Target, a NUDIX domain-containing protein from Actinomadura harenae: MRIRSQTAAARERVVTEEGCSVIKHATASVLILCRRWADARWRMALIRHPRLDLWMVPGGHVEENENTAEAAVREAREETGLSGLRLLPAPGPRLPEGFPLRSVPQPWWITELTRCPPDNHLDQPHGHIDHIWLMGCQEPAPAAPGEHPLEWFTAEQIAALQEIPPDTQVLAAMVFAELDEHTGLAGIVTATA

Starting design, a 63-residue minibinder: RKSTSMINKIIEDLEEKFDVVFTDEIKSQLIHMALYFISNNDNPTYESVKKELEEYLDELEKQ

In silico complex, binder last:
Amino acid sequence: MRIRSQTAAARERVVTEEGCSVIKHATASVLILCRRWADARWRMALIRHPRLDLWMVPGGHVEENENTAEAAVREAREETGLSGLRLLPAPGPRLPEGFPLRSVPQPWWITELTRCPPDNHLDQPHGHIDHIWLMGCQEPAPAAPGEHPLEWFTAEQIAALQEIPPDTQVLAAMVFAELDEHTGLAGIVTATA
Amino acid sequence: RKSTSMINKIIEDLEEKFDVVFTDEIKSQLIHMALYFISNNDNPTYESVKKELEEYLDELEKQ
Repeated sequence: MRIRSQTAAARERVVTEEGCSVIKHATASVLILCRRWADARWRMALIRHPRLDLWMVPGGHVEENENTAEAAVREAREETGLSGLRLLPAPGPRLPEGFPLRSVPQPWWITELTRCPPDNHLDQPHGHIDHIWLMGCQEPAPAAPGEHPLEWFTAEQIAALQEIPPDTQVLAAMVFAELDEHTGLAGIVTATA
Repeated sequence: RKSTSMINKIIEDLEEKFDVVFTDEIKSQLIHMALYFISNNDNPTYESVKKELEEYLDELEKQ
């Protein structure tokens, strides 16, 4: 029980209905992977939020003139300054050749933040539908300054972080487990394979 | 052990105020709310961020 009141069950029942009445915006988050160090270990890029003192993945709102894949690439570049970034294809069927609308890459996961305070995109409470992307990186040294300090972390380092959103920590652990168990995913991330 | 982050201290204050231990679900919700609140505020303070998160928790308790 997350709240010690006798109404914990009631709290759980009510959360869903109130959230359905709010406007929801699309957002993108990016897990960037690289294996270019001498120890041959995979690392994930995290950025440091200076105001919250928090490690997080790059991400932000999908703007009016872009799709969610374009937002993921833009946010990764802006926030980290990295070059040599590539979206990794999510598993699943692809649209047939000749499909009469343009195909765009699929996110790996979609999650929802059911309550977001007023922000610079909407001056009222709203929700976010987060589209989560994996990216490979061939050049771990930023080509330009990003908006936030960047560091590269191993699986063990992320598991030990205290200043990271729990959902980010869980996703990172899952992705690293796949990298350790499957050479196919590892080959996709390095991109030159 | 040695958490000095603003958001972690706010979360600890809120856990004390509501006499609860937050789950990872609630912590993730609160952390992401704080990130987006800051995008709309040039000079966020400890108290302004805490107040924003507190309002959400009050709504959960009201229901």

The binder's second helix lies across a site that includes the target's hydrophobic L52, L54 and M56, its L113 to H121 stretch, and its P165, P166 and D167. Every structure and binding effect here is computed rather than measured. Each mutant is made from, and compared with, the incumbent, the best design so far.

## Mutant 1

Problem: Binder Y36, in helix 2, rests against target H61, L113, C116 and H128. Would you keep Y36K or drop it?

Solution: Either way; predicted binding hardly shifts, so the starting design stays. Lysine touches target P117 and H128, and a new backbone hydrogen bond from binder I38 to target R51 may help offset the lost ring.

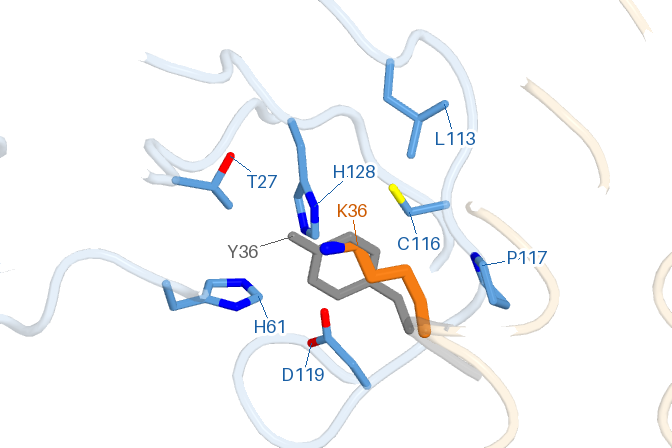
Y36K near target H61, P117 and H128, with the old side chain gray, the new one orange and target residues blue. Here and below, any dashes link polar atoms that lie close in one sampled model; only those that persist from model to model count as bonds in the text.

## Mutant 2

Problem: Binder Y56, in helix 3, meets target R115, while terminal Q63 grazes target V14 and V15. Is Y56F/Q63N bad news for binding?

Solution: No, the prediction is neutral. Phenylalanine still meets target R115, suggesting the hydroxyl is dispensable, and asparagine finds no lasting partner.

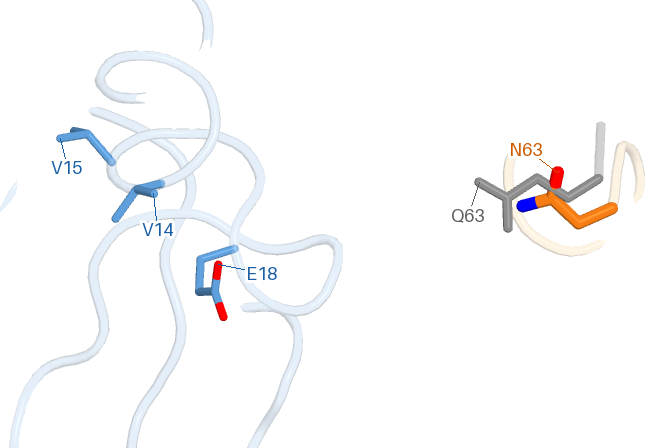
Q63N near target V14, V15 and E18.

## Mutant 3

Problem: Binder I31, in helix 2, sits against target L54 and P165. How does I31Y look for binding?

Solution: Unremarkable, with modelled binding about unchanged. Tyrosine lies on target P165 and P166, and the binder shifts. Its S28 loses hydrogen bonds to target D167 while its Q29 gains others to target T114, perhaps an even trade.

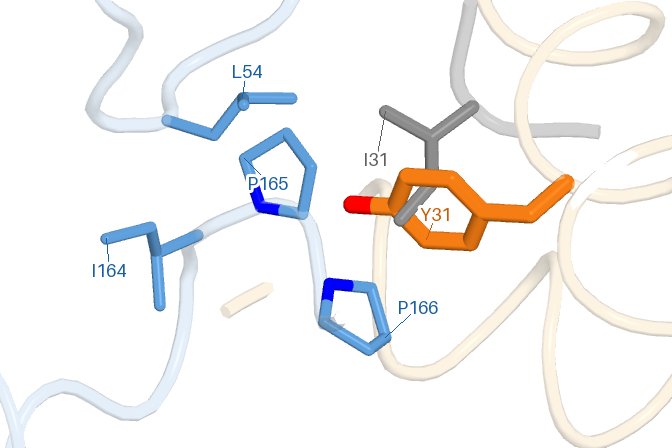
I31Y near target L54, P165 and P166.

## Mutant 4

Problem: Binder I26, in helix 2, has no consistent target partner. Does I26R improve binding?

Solution: No; predicted binding is neither better nor worse. Arginine also fails to engage the target, which probably explains why the added charge matters little.

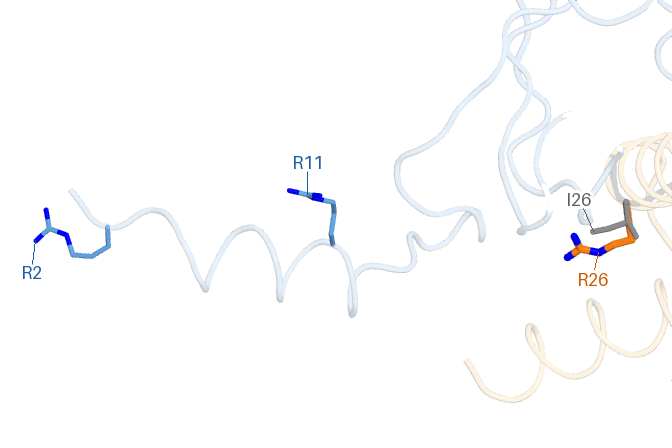
I26R with target R2 and R11.

## Mutant 5

Problem: Binder M33, in helix 2, touches target R115 and P117. Does M33Y retain less affinity than the incumbent?

Solution: No, it is predicted to retain about the same. Tyrosine meets target C116 and P117 in a shifted pose. Binder Q29 loses its hydrogen bond to target R115, possibly balanced by new ones between binder S5 and target E163.

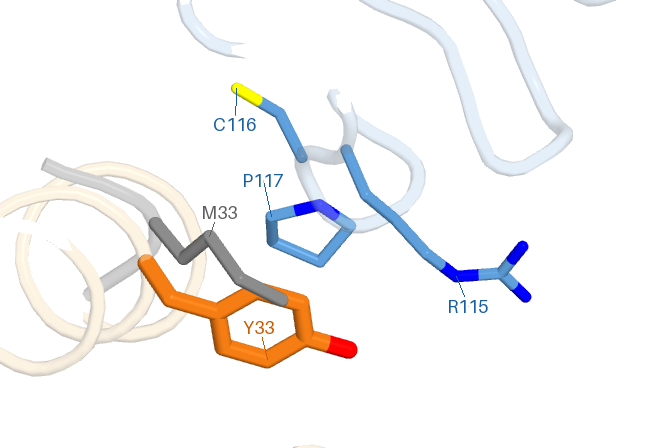
M33Y near target R115, C116 and P117.

## Mutant 6

Problem: In helix 3, binder E52 touches target P117, and binder E59 forms a salt bridge with target R115. Is E52F/E59K expected to enhance or reduce affinity?

Solution: It is expected to do neither. Phenylalanine only brushes target L122, and lysine meets target P117. As the binder moves, its E25 takes over the salt bridge, which may cushion the charge reversal.

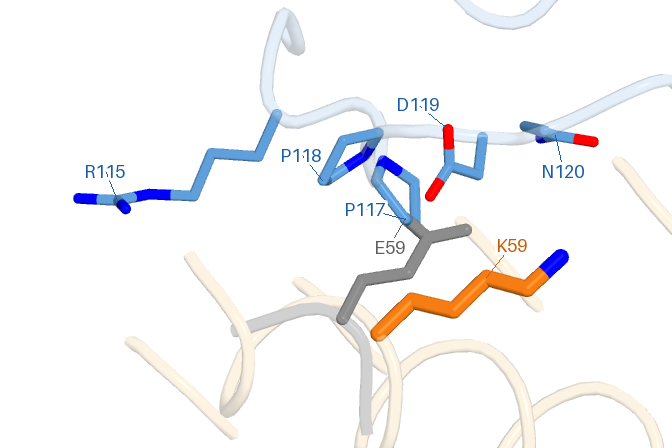
E59K near target R115 and P117.

## Mutant 7

Problem: Binder S5, in a loop, touches target D53 and E163, while binder M33 lies against target R115 and P117. Would you keep S5K/M33D or drop it?

Solution: Drop it; predicted binding suffers. Aspartate gains a salt bridge to target R115, but lysine disengages and the pose changes, breaking hydrogen bonds from binder N8 and S28 to the target backbone at Q162 and D167. These losses plausibly outweigh the new bridge, though neither substitution can be blamed alone.

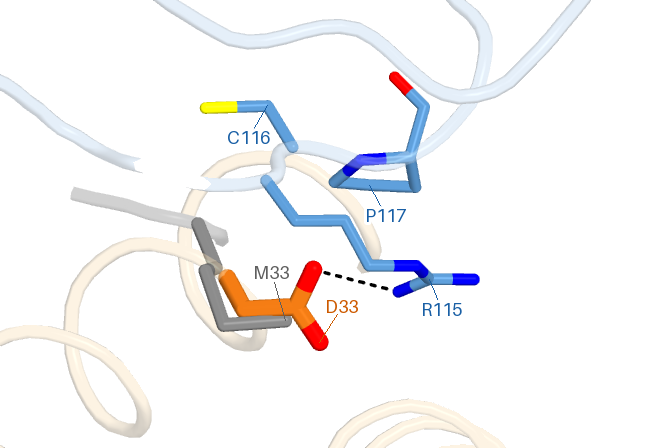
M33D near target R115, C116 and P117.

## Mutant 8

Problem: In helix 2, binder E25 has no regular partner, while S28 hydrogen-bonds to the backbone and side chain of target D167. Is E25D/S28H bad news for binding?

Solution: Yes, predicted binding suffers badly. The binder cannot be placed reliably, so its new contacts are unknown. A histidine ring may not fit where the small serine hydroxyl does, although aspartate, a poorer helix former than glutamate, could contribute.

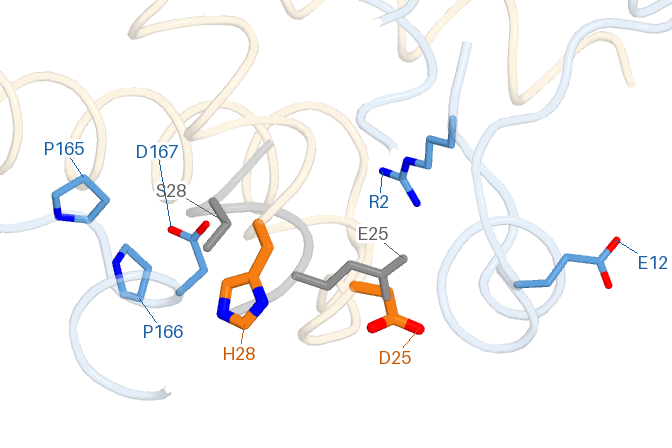
E25D/S28H with target R2, P166 and D167.

## Mutant 9

Problem: Binder V20, in a loop, leans on target I3 and R4. How does V20A look for binding?

Solution: Unremarkable; computed binding holds level. The smaller alanine reaches only target R4, suggesting that the contact with target I3 adds little.

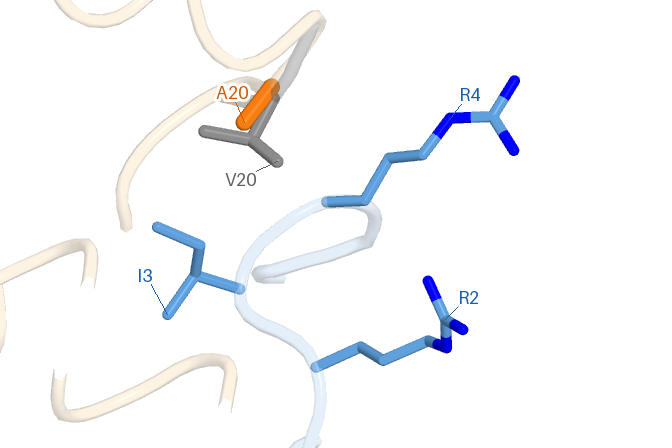
V20A near target I3 and R4.

## Mutant 10

Problem: Binder M6, in helix 1, rests on target L52. Does M6Q represent an improvement?

Solution: No; modelled binding is neither better nor worse. The polar glutamine merely skims target R51 and L52. Binder I7, A34, L35 and I38 also cover that leucine in the incumbent, perhaps making methionine redundant.

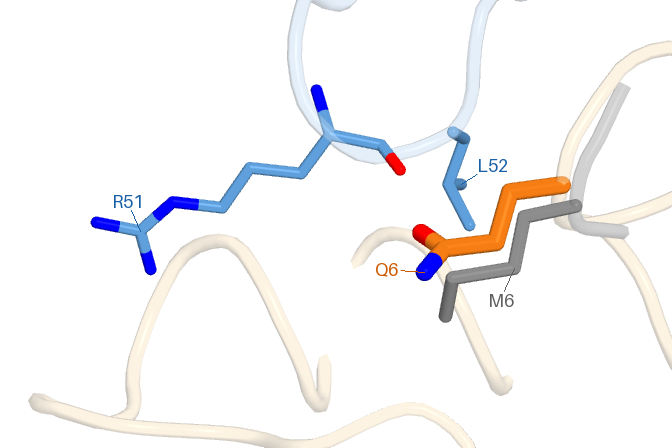
M6Q near target R51 and L52.

## Mutant 11

Problem: Binder V20 is still in place against target I3 and R4. Does V20Q retain less affinity than the incumbent?

Solution: No, predicted affinity is about the same. Glutamine makes no persistent contact, which, together with V20A, suggests that this loop position carries little of the interface.

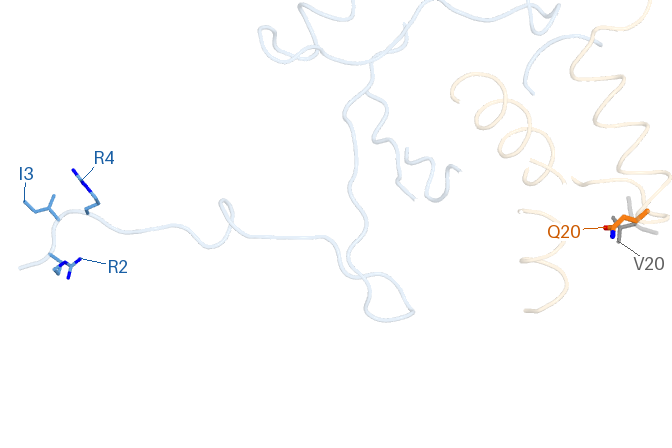
V20Q with target I3 and R4.

## Mutant 12

Problem: Binder L35, in helix 2, nestles among target H49, L52, L54 and M56. Is L35M expected to enhance or reduce affinity?

Solution: Neither is expected. Methionine keeps target L52 and M56, and binder N40 gains a hydrogen bond to the backbone of target P118. A flexible hydrophobic chain seems an adequate replacement.

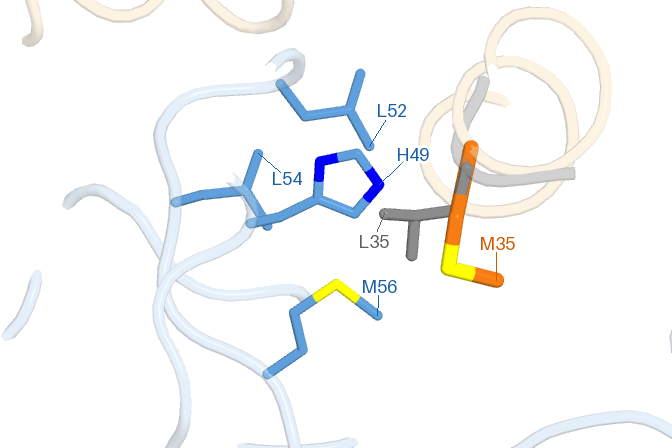
L35M near target H49, L52, L54 and M56.

## Mutant 13

Problem: The incumbent is still the starting design, whose E52 touches target P117 from helix 3. Would you keep E52Y or drop it?

Solution: Keep it; predicted binding improves, and this becomes the incumbent. Tyrosine lies against target P117 and D119 and hydrogen-bonds to the proline's backbone. The pose adjusts, moving binder Q29's hydrogen bond from target R115 to T114 and bringing binder H32 onto target P165.

The likely advantage is a ring that suits proline, combined with a hydroxyl able to donate a hydrogen bond. Phenylalanine lacks that hydroxyl and gives no predicted gain here, though its pairing with E59K blurs the comparison.

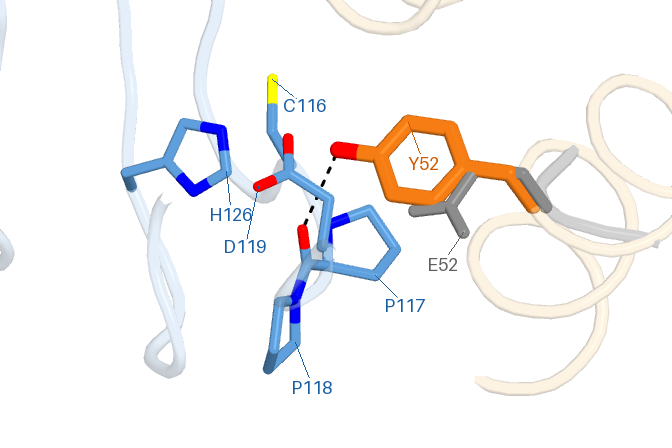
E52Y near target P117, P118 and D119.

## Mutant 14

Problem: Binder Y36 now hydrogen-bonds to target T27 and touches target H61, L113 and H128. Further along helix 2, N40 meets target H121. Is Y36D/N40T bad news for binding?

Solution: No, it is neutral in the prediction, and the incumbent stays. Threonine keeps target H121. Aspartate hydrogen-bonds to target H61 and H128, which may compensate for lost packing and the nearby negative charge of target D119.

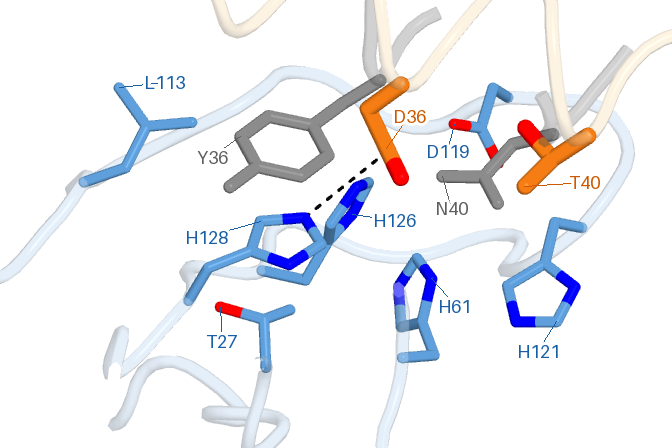
Y36D/N40T near target H61, D119, H121 and H128.

## Mutant 15

Problem: In this incumbent, binder L35 contacts target H49, L52 and M56. How does L35K look for binding?

Solution: Unremarkable, with little predicted change. Lysine still touches target L52 and M56, presumably through its hydrocarbon stem. The pose shifts, and new contacts from binder M33 to target L113, T114 and R115 may offset losses elsewhere.

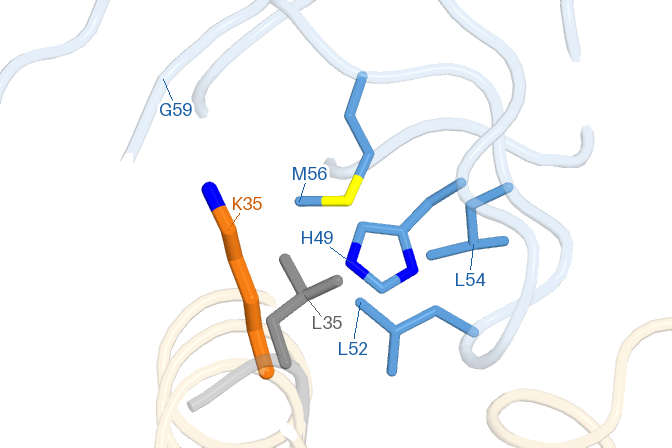
L35K near target H49, L52 and M56.

## Mutant 16

Problem: Binder K2, in the opening loop, has no settled partner, while binder Y36 engages target T27, H61, L113 and H128. Does K2Y/Y36H represent an improvement?

Solution: No, a large predicted regression. The new tyrosine grazes target R48 and E163, and histidine holds only target H128, with a hydrogen bond. The binder moves, and its Q29, N41 and Y52 lose hydrogen bonds to target T114, N120 and P117, respectively. That disruption is the likely cost. Since mutants with lysine or aspartate at binder position 36 are tolerated, losing Y36 is an insufficient explanation, and either substitution could be responsible.

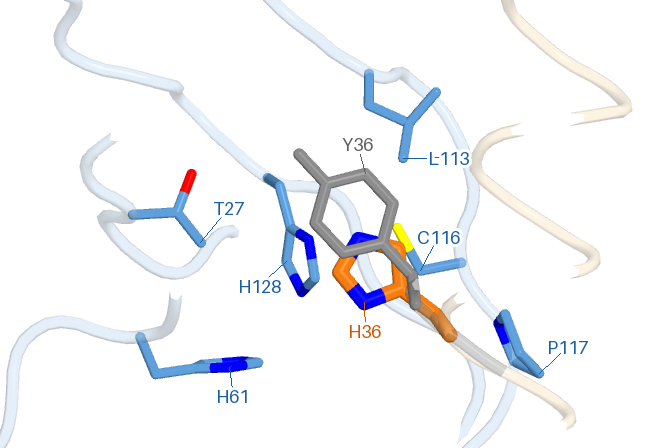
Y36H near target T27, H61, L113 and H128.

## Mutant 17

Problem: Binder L35 sits against target H49, L52 and M56, and binder E55, in helix 3, touches target P117. Does L35V/E55N retain less affinity than the incumbent?

Solution: No, it is predicted to hold more and becomes the incumbent. Valine keeps target H49 and M56, asparagine keeps target P117, and binder M33 gains target C116. These modest changes do not clearly explain the gain. A more compact side chain or less negative charge might help, but neither substitution is tested alone.

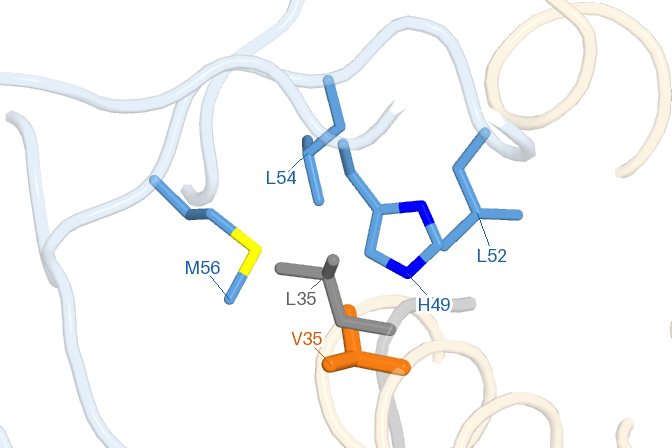
L35V near target H49, L52, L54 and M56.

## The resulting design

The best design carries L35V/E52Y/E55N and is predicted to bind far better than the start: RKSTSMINKIIEDLEEKFDVVFTDEIKSQLIHMAVYFISNNDNPTYESVKKYLENYLDELEKQ

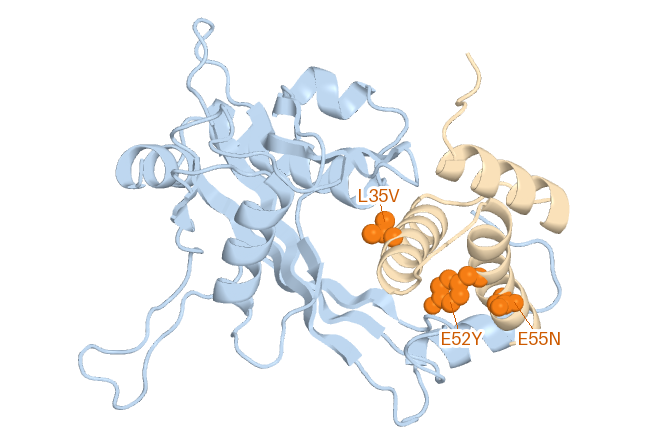
The final complex, with the target pale blue, the binder pale orange and the L35V/E52Y/E55N side chains as orange spheres.

The predictions favor an interface built on binder helix 2. Its small, polar S28 and its H32 hydrogen-bond to target D167, while its hydrophobic I31, A34, V35 and I38 cover the patch around target L52, L54 and M56. From helix 3, they favor tyrosine at position 52, offering both a ring and a hydrogen bond to target P117. Compact valine at binder position 35 and neutral asparagine at 55 are favored as a pair.

Binder positions 6, 20 and 26 tolerate the substitutions tried, and position 36 accepts some very different side chains near target H128. The combinations to avoid are S5K/M33D and especially E25D/S28H and K2Y/Y36H. In these, predicted binding falls as the binder loses either a reliable pose or hydrogen bonds to the target's backbone.